# Engineering a minibinder against a muconolactone isomerase domain

The target was a muconolactone isomerase domain-containing protein from Intrasporangiaceae.

Target sequence: MKVLAISSNIGDTSALLADEAAEVDDLVRRGIALQVLVKADWSGAALLLEVPDLETARATVVALPIAAHGLTRFELTPVVEVPTPGSGDAGRAAEPRGHAG

Starting binder sequence: SEEEEEEELKKALKLLEAAEKAKEKQRRMIYIYYAIMMMFQKNFKKLLDEDDKELLEELKEAVEAGSPSYRSILRRAIRAIRRKLRRRQ

The predicted pose of the binder on its target:
């Protein structure tokens, strides 16, 4: 199933961001994070997760360094892909595009 | 403290260098976005002069626009952080 995990940072995360980036990179390499987005105001991130269930999604994100130190809160929303008008007309689905690589 | 500031600069440099070395665009963008998230925080910005702040804005804008010039700006940012670390010795 796909789960959209959106974080909202609660405090200064600067000391943890190098470790966080490495762990998020690991989730991408393992195929667990299909897409990584950063909020436009830089106050958090969004991860599109491919996991068996919502409990696994929660366990994944609370183990990330910033959440494990209590400096962010994740909101988890199970999602399904729906083709978007216009972008799907060329035969391409509206899946997260950041996973071409 | 001076040791904490040096450590923050080293952590930022580690992220930027990981981005420069990454061969896959997605992995490169992860390190760049997290470096930007780090360096735009108020406490990190205190370590930067005005030219460095302008360079970070330039990097952020190029990344957001998907401009291929972001890679040359990334290299300039790496050199700027390295210069700051050298001056603290």
């Amino acid at each position: 199933m796909k789960v959209l995990a959106i974080s909202s940072n609660i405090g200064d995360t600067s000391a943890l961001l190098a470790d966080e980036a490495a762990e998020v990179d690991d989730l991408v390499r393992r195929g667990i994070a299909l897409q990584v987005l950063v909020k436009a105001d830089w106050s958090g991130a969004a991860l599109l997760l491919e996991v068996p269930d919502l409990e696994t999604a929660r366990a994944t994100v609370v183990a990330l360094p910033i959440a494990a130190h209590g400096l962010t809160r994740f909101e988890l929303t199970p999602v399904v892909e729906v083709p978007t008008p216009g972008s799907g007309d060329a035969g391409r689905a509206a899946e997260p595009r950041g996973h071409a690589g | 403290s001076e040791e904490e500031e040096e450590e923050e600069l080293k952590k930022a440099l580690k992220l930027l260098e990981a981005a420069e070395k990454a061969k896959e665009k997605q992995r490169r963008m992860i390190y760049i976005y997290y470096a930007i998230m780090m360096m735009f925080q108020k406490n990190f910005k205190k370590l930067l002069d005005e030219d460095d702040k302008e360079l970070l804005e330039e990097l952020k804008e190029a990344v957001e626009a998907g401009s291929p010039s972001y890679r040359s700006i990334l290299r300039r940012a790496i050199r700027a952080i390295r210069r700051k670390l050298r001056r603290r010795q």

All structures and binding effects described here were predicted rather than measured, and may be mistaken.

## The central helix and its neighbor

The first mutant was Met38Leu, in the binder's helix 2, where methionine lay against target Ser14 and Leu17. On a first look at the prediction, the mutation seemed to hurt binding. Leucine kept the same partners, but binder Gln41 and Asn43 lost their hydrogen bonds to target Thr13 and Asp12. The branched side chain may have shifted the adjoining segment away from this target loop. The starting sequence remained the best design so far.

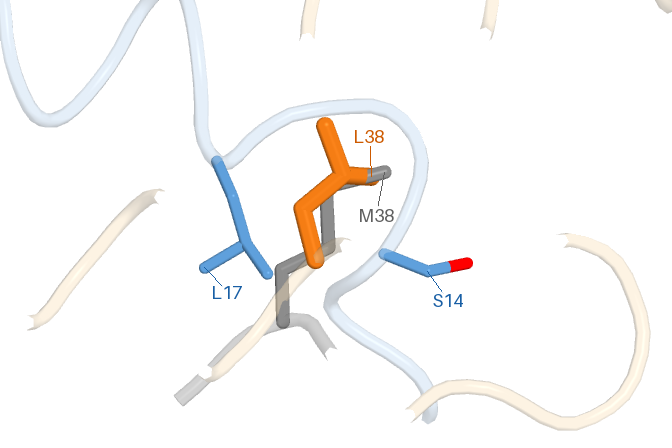
Met38Leu beside target Ser14 and Leu17, with the old side chain in gray, the new one in orange and target residues in blue. Each close-up shows one of several predicted models, with close polar atoms joined by dashes; a bond that most other predictions lack is treated as absent in the text.

Leu15Tyr changed a helix 1 residue that rested on target Ala18. With this mutation introduced, binding was predicted to weaken greatly. The mutant could not be placed reliably on the target, so no contacts explained the result, though tyrosine may have been too bulky. Leucine was retained.

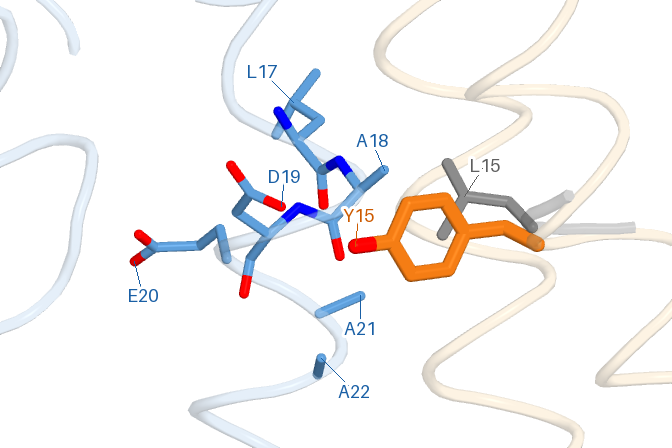
Leu15Tyr, overlaid on the earlier design's pose, with target residues Leu17 through Ala22.

## The charged patch at target Asp25 and Arg29

Arg27Glu reversed a charge in helix 2. The arginine had touched target Asp25 and Arg29, forming a salt bridge with the former while sitting near the positive charge of the latter. The mutant's predicted affinity sank far below that of the best design so far. Glutamate lay against Asp25, so repulsion between the acids was a likely cause. Binder Met38 also lost contact with target Ser14, and binder Gln41 its hydrogen bond to the target's Thr13 backbone.

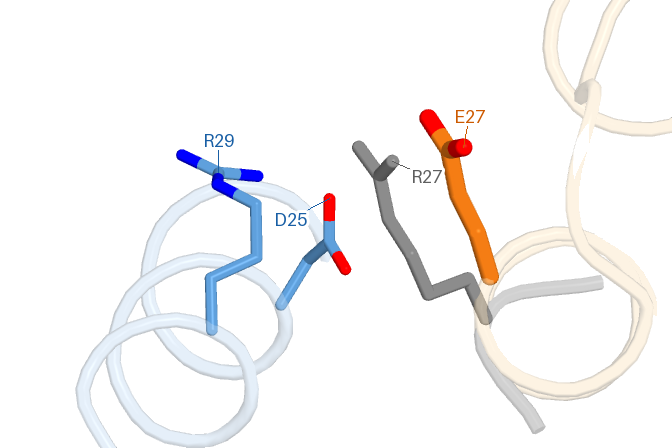
Arg27Glu with target Asp25 and Arg29.

Arg27Lys replaced the same arginine, beside target Asp25 and Arg29, with another positive residue. Computed affinity decreased relative to the best design so far. Lysine preserved the salt bridge to Asp25 but no longer touched Arg29. Positive charge alone was apparently insufficient, and the shape or hydrogen-bonding geometry of the side chain may have mattered too. Arginine stayed.

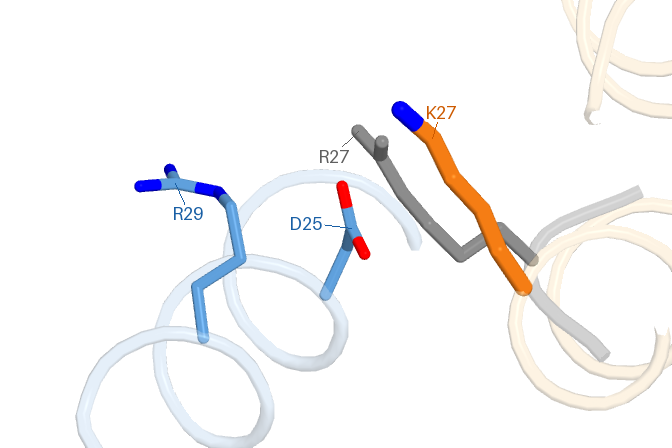
Arg27Lys with target Asp25 and Arg29.

## The hydrophobic surface around target Leu17

Met37Phe put a ring where a helix 2 methionine had packed against target Leu17 and Val38. In this binder, the mutation sharply reduced modelled binding. Phenylalanine kept Leu17 but exchanged Val38 for target Trp42, and binder Gln41 lost its hydrogen bonds to target Thr13. The rigid ring probably could not follow the path of the flexible methionine.

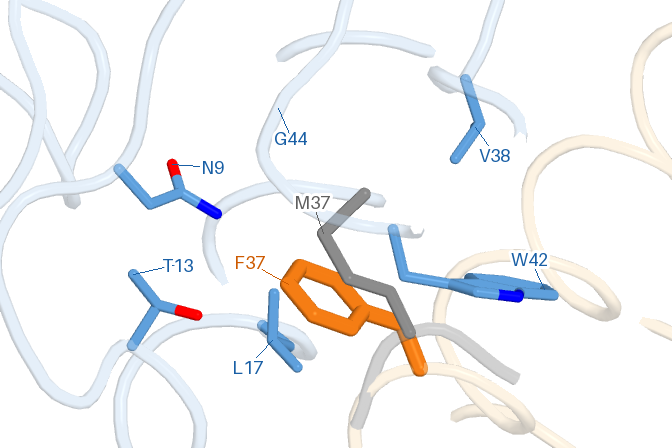
Met37Phe among target residues including Thr13, Leu17, Val38 and Trp42.

Tyr34Met removed a helix 2 ring that spanned target Leu17, Glu20 and Ala21. The prediction suggested considerable harm to binding. Methionine reached Glu20 and Ala21 but not Leu17, and hydrogen bonds from binder Gln41 to the target's Thr13 backbone and from binder Asn43 to target Asp12 disappeared. The broad ring may have helped seat the whole helix.

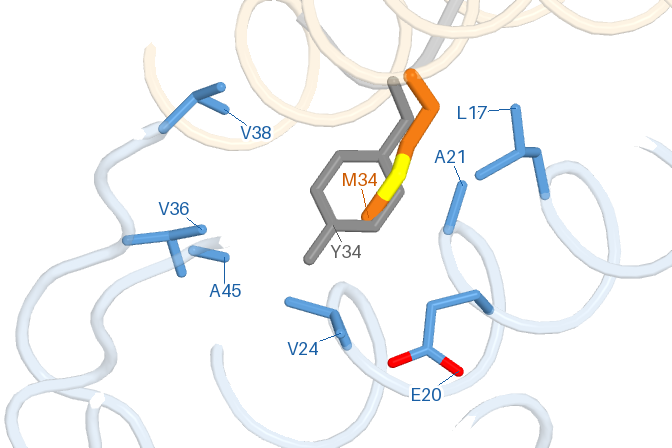
Tyr34Met among target residues including Leu17, Glu20, Ala21 and Val24.

Met37Val shortened the side chain that lay on target Leu17 and Val38. If valine was introduced here, binding was expected to weaken. Like phenylalanine, it touched target Leu17 and Trp42 but missed Val38, while binder Gln41 traded its hydrogen bond to the target's Thr13 backbone for one to Ser14. That both a larger and a smaller residue lost Val38 suggested that methionine's reach mattered.

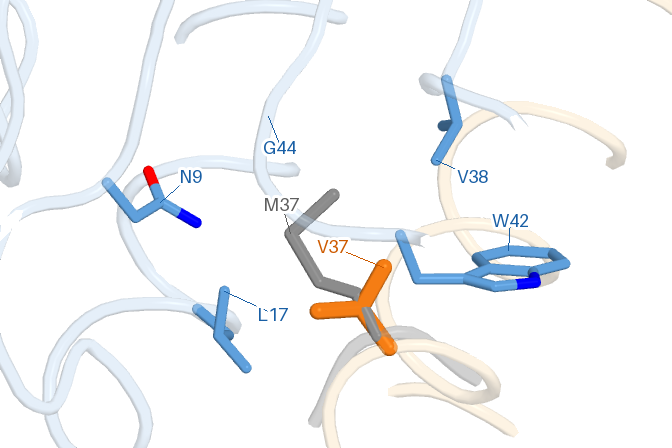
Met37Val among target residues including Leu17, Val38 and Trp42.

Met38Val made the same substitution one position along, where methionine met target Ser14 and Leu17. This mutant's computed affinity fell well below that of the best design so far. Valine retained only Leu17, and hydrogen bonds were lost from binder Lys11 to target Ala15 and from binder Gln41 to target Thr13. A short side chain branched near the backbone probably suited neither the helix nor the gap. None of these mutations was carried forward.

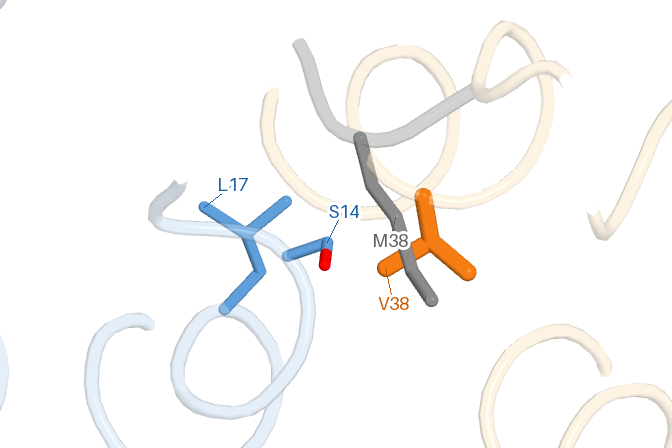
Met38Val with target Ser14 and Leu17.

## The flanking helices

Lys11Met removed a helix 1 amino group that donated a hydrogen bond to the backbone of target Ala15. Predicted affinity declined against the best design so far. Methionine only grazed target Ser14, Ala15 and Ala18. Binder Gln41 gained a hydrogen bond to Ser14, but binder Glu8 came near the like charge of target Asp12. Loss of the lysine's polar anchor was a plausible cause, and lysine was kept.

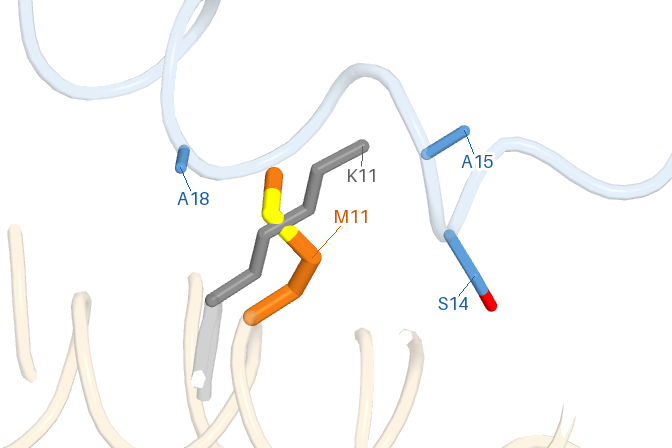
Lys11Met with target Ser14, Ala15 and Ala18.

Glu64Ala trimmed a helix 4 residue that just brushed target Trp42. In this binder, the mutation did not appreciably alter predicted binding. Alanine made no lasting contact with the target, although binder Tyr34 picked up target Val24. The glutamate had probably contributed little, and the starting sequence was still the best design so far.

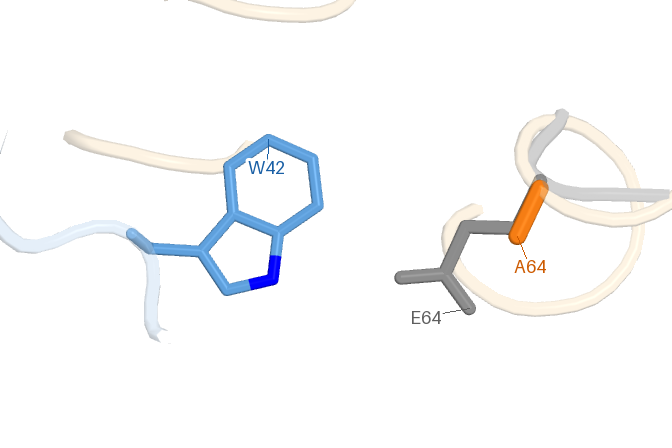
Glu64Ala with target Trp42.

## The target loops at Asp12 and Trp42

Asn43Ser altered a helix 3 residue that hydrogen-bonded to target Asp12. Judging by the prediction, it helped binding greatly. Serine bonded to target Ser14 as well as Asp12, and binder Tyr34 gained contact with target Val24. The compact hydroxyl side chain may have fitted this polar loop more closely than the longer amide. The Val24 contact was unlikely to be the whole explanation, since it had also appeared with Glu64Ala. This mutant became the best design so far.

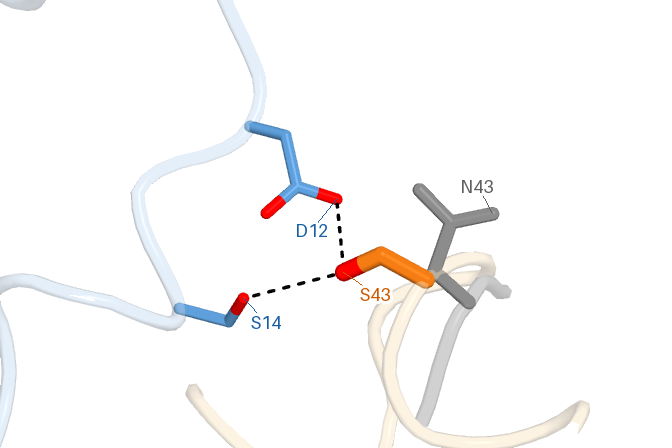
Asn43Ser with target Asp12 and Ser14.

Phe40His was made on the Asn43Ser background, at the end of helix 2, where phenylalanine had no persistent target contact. With histidine introduced, binding was predicted to improve. The new ring lay against target Trp42 and hydrogen-bonded to it, which a phenyl ring could not do. Binder Ile30, Tyr34 and Met37 gained packing against target Val28, Val38 and Trp42, respectively. These gains apparently outweighed the loss of binder Gln41's packing against target Asp12 and Thr13 and of binder Ser43's bond to target Ser14. Asn43Ser+Phe40His became the best design so far.

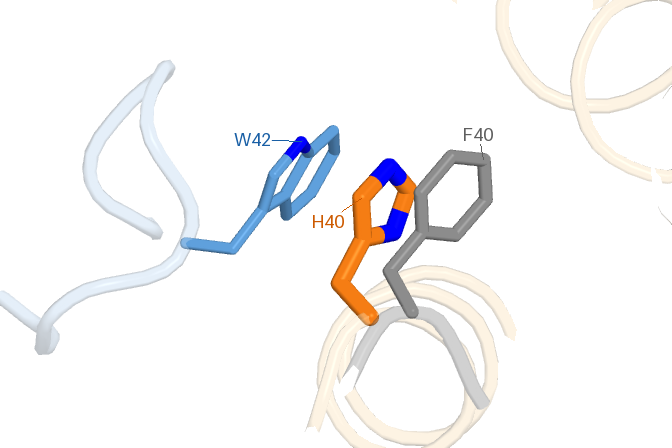
Phe40His with target Trp42.

## The helix 2 face opposite target Asp25

Tyr31His exchanged a ring that contacted target Ala21 and Asp25 and hydrogen-bonded to the latter. The mutant's modelled affinity stayed about level with the best design so far. Histidine kept only the packing against Asp25. Binder Lys14 formed a salt bridge with target Asp19, and binder Ile30 moved from target Val28 to Ala21. Either the tyrosine's hydrogen bond mattered little or the new contacts compensated. The mutation was not adopted.

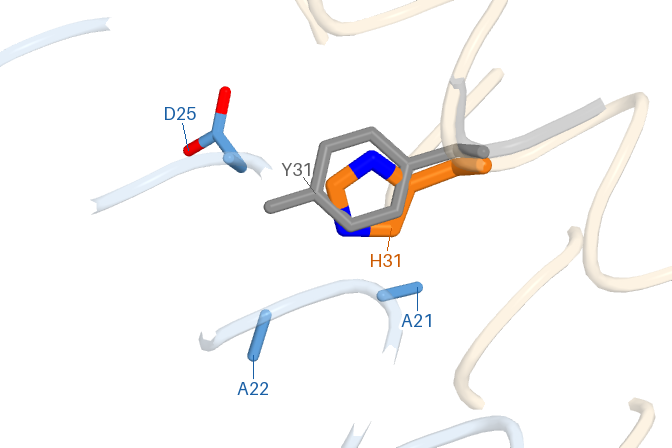
Tyr31His with target Ala21, Ala22 and Asp25.

Arg27Asn put a neutral amide in place of the arginine that paired with target Asp25 near target Arg29. Computed affinity was roughly maintained relative to the best design so far. Asparagine touched Asp25 and hydrogen-bonded to it without bringing a positive charge near Arg29. The salt bridge thus seemed replaceable by a suitable polar contact, at least on this background. Arginine was nevertheless retained.

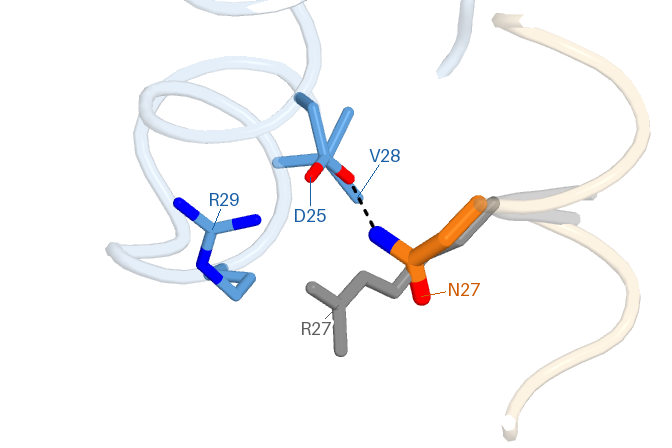
Arg27Asn with target Asp25, Val28 and Arg29.

## The binder's amino terminus and central helix

Glu4Lys reversed a charge early in helix 1, at a residue with no stable target contact. The mutation left predicted binding essentially unchanged. Lysine found no partner either, presumably because the position was too distant for its charge to matter, and it was not carried forward.

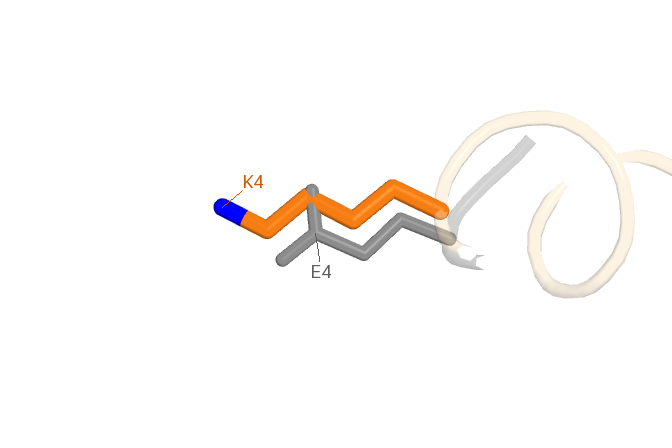
Glu4Lys, with no target residue near enough to be drawn.

Met38Val was then tried on Asn43Ser+Phe40His, where methionine still rested on target Ser14 and Leu17. The prediction pointed to severe damage to binding. This time no dependable bound arrangement emerged, so the contacts could not be read. The gains at nearby positions had evidently not made this methionine dispensable, and it stayed.

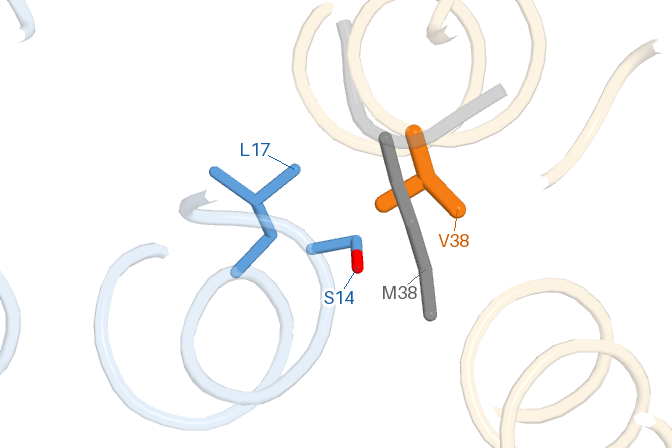
Met38Val beside target Ser14 and Leu17.

Tyr31Pro replaced the helix 2 tyrosine that lay on target Ala21 and bonded to target Asp25. If proline was introduced, binding was expected to weaken drastically. Proline scarcely reached Ala21, and binder Tyr34 lost target Val24, although binder Ile30 gained Ala21 and binder Ser43 regained its bond to target Ser14. Since histidine had been tolerated, the likely causes were the loss of a sizeable side chain and distortion of the helix by proline, which lacks a backbone amide hydrogen. The mutation was discarded.

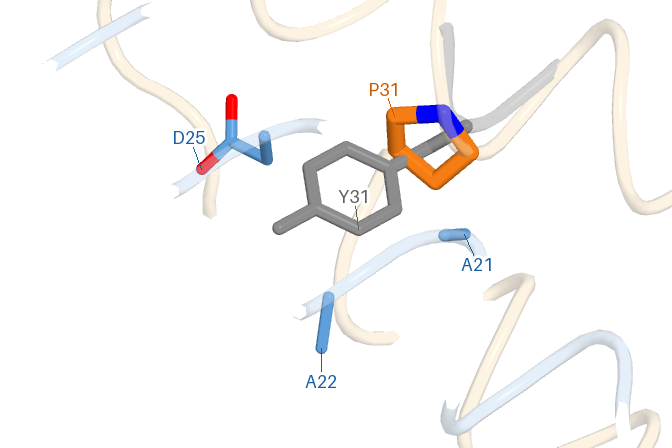
Tyr31Pro with target Ala21, Ala22 and Asp25.

## The interface as a whole

The best design overall was Asn43Ser+Phe40His. It was predicted to bind far better than the starting design, and its interface was modelled with confidence.

Final binder sequence: SEEEEEEELKKALKLLEAAEKAKEKQRRMIYIYYAIMMMHQKSFKKLLDEDDKELLEELKEAVEAGSPSYRSILRRAIRAIRRKLRRRQ

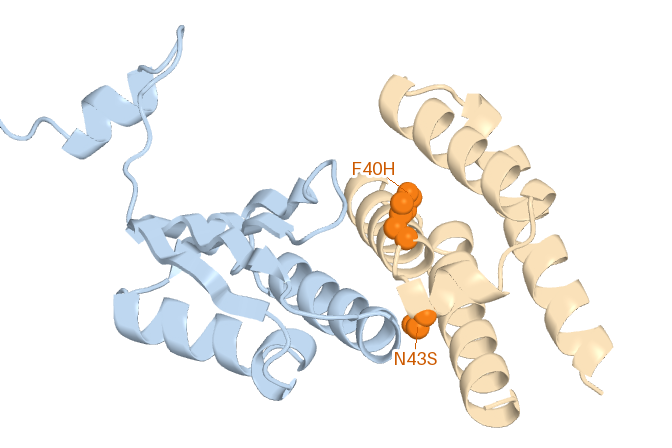
The whole final complex, with the target in pale blue, the binder in pale orange and the side chains changed by Asn43Ser+Phe40His as orange spheres.

The predictions favored a helix that laid large side chains across the target's hydrophobic surface. Binder Tyr34 supplied a broad ring over target Leu17 and its neighbors, while the long, flexible Met37 and Met38 reached from Leu17 to target Val38 and Ser14, respectively. Alongside, they favored leucine at binder position 15 against target Ala18, and a hydrogen-bond donor such as lysine at position 11 for the backbone of target Ala15.

The predicted gains came at the target's loops, from a small hydroxyl side chain at binder position 43 beside Asp12 and a hydrogen-bonding ring at position 40 against Trp42. Opposite target Asp25 there was some latitude: arginine or asparagine served at binder position 27, though lysine fared worse than arginine, and tyrosine or histidine served at 31. The changes at binder positions 4 and 64 mattered little.

The predictions argued against an acid facing target Asp25, proline within the central helix, a bulky ring at binder position 15, loss of the ring at 34, and branched or rigid replacements for the methionines at 37 and 38.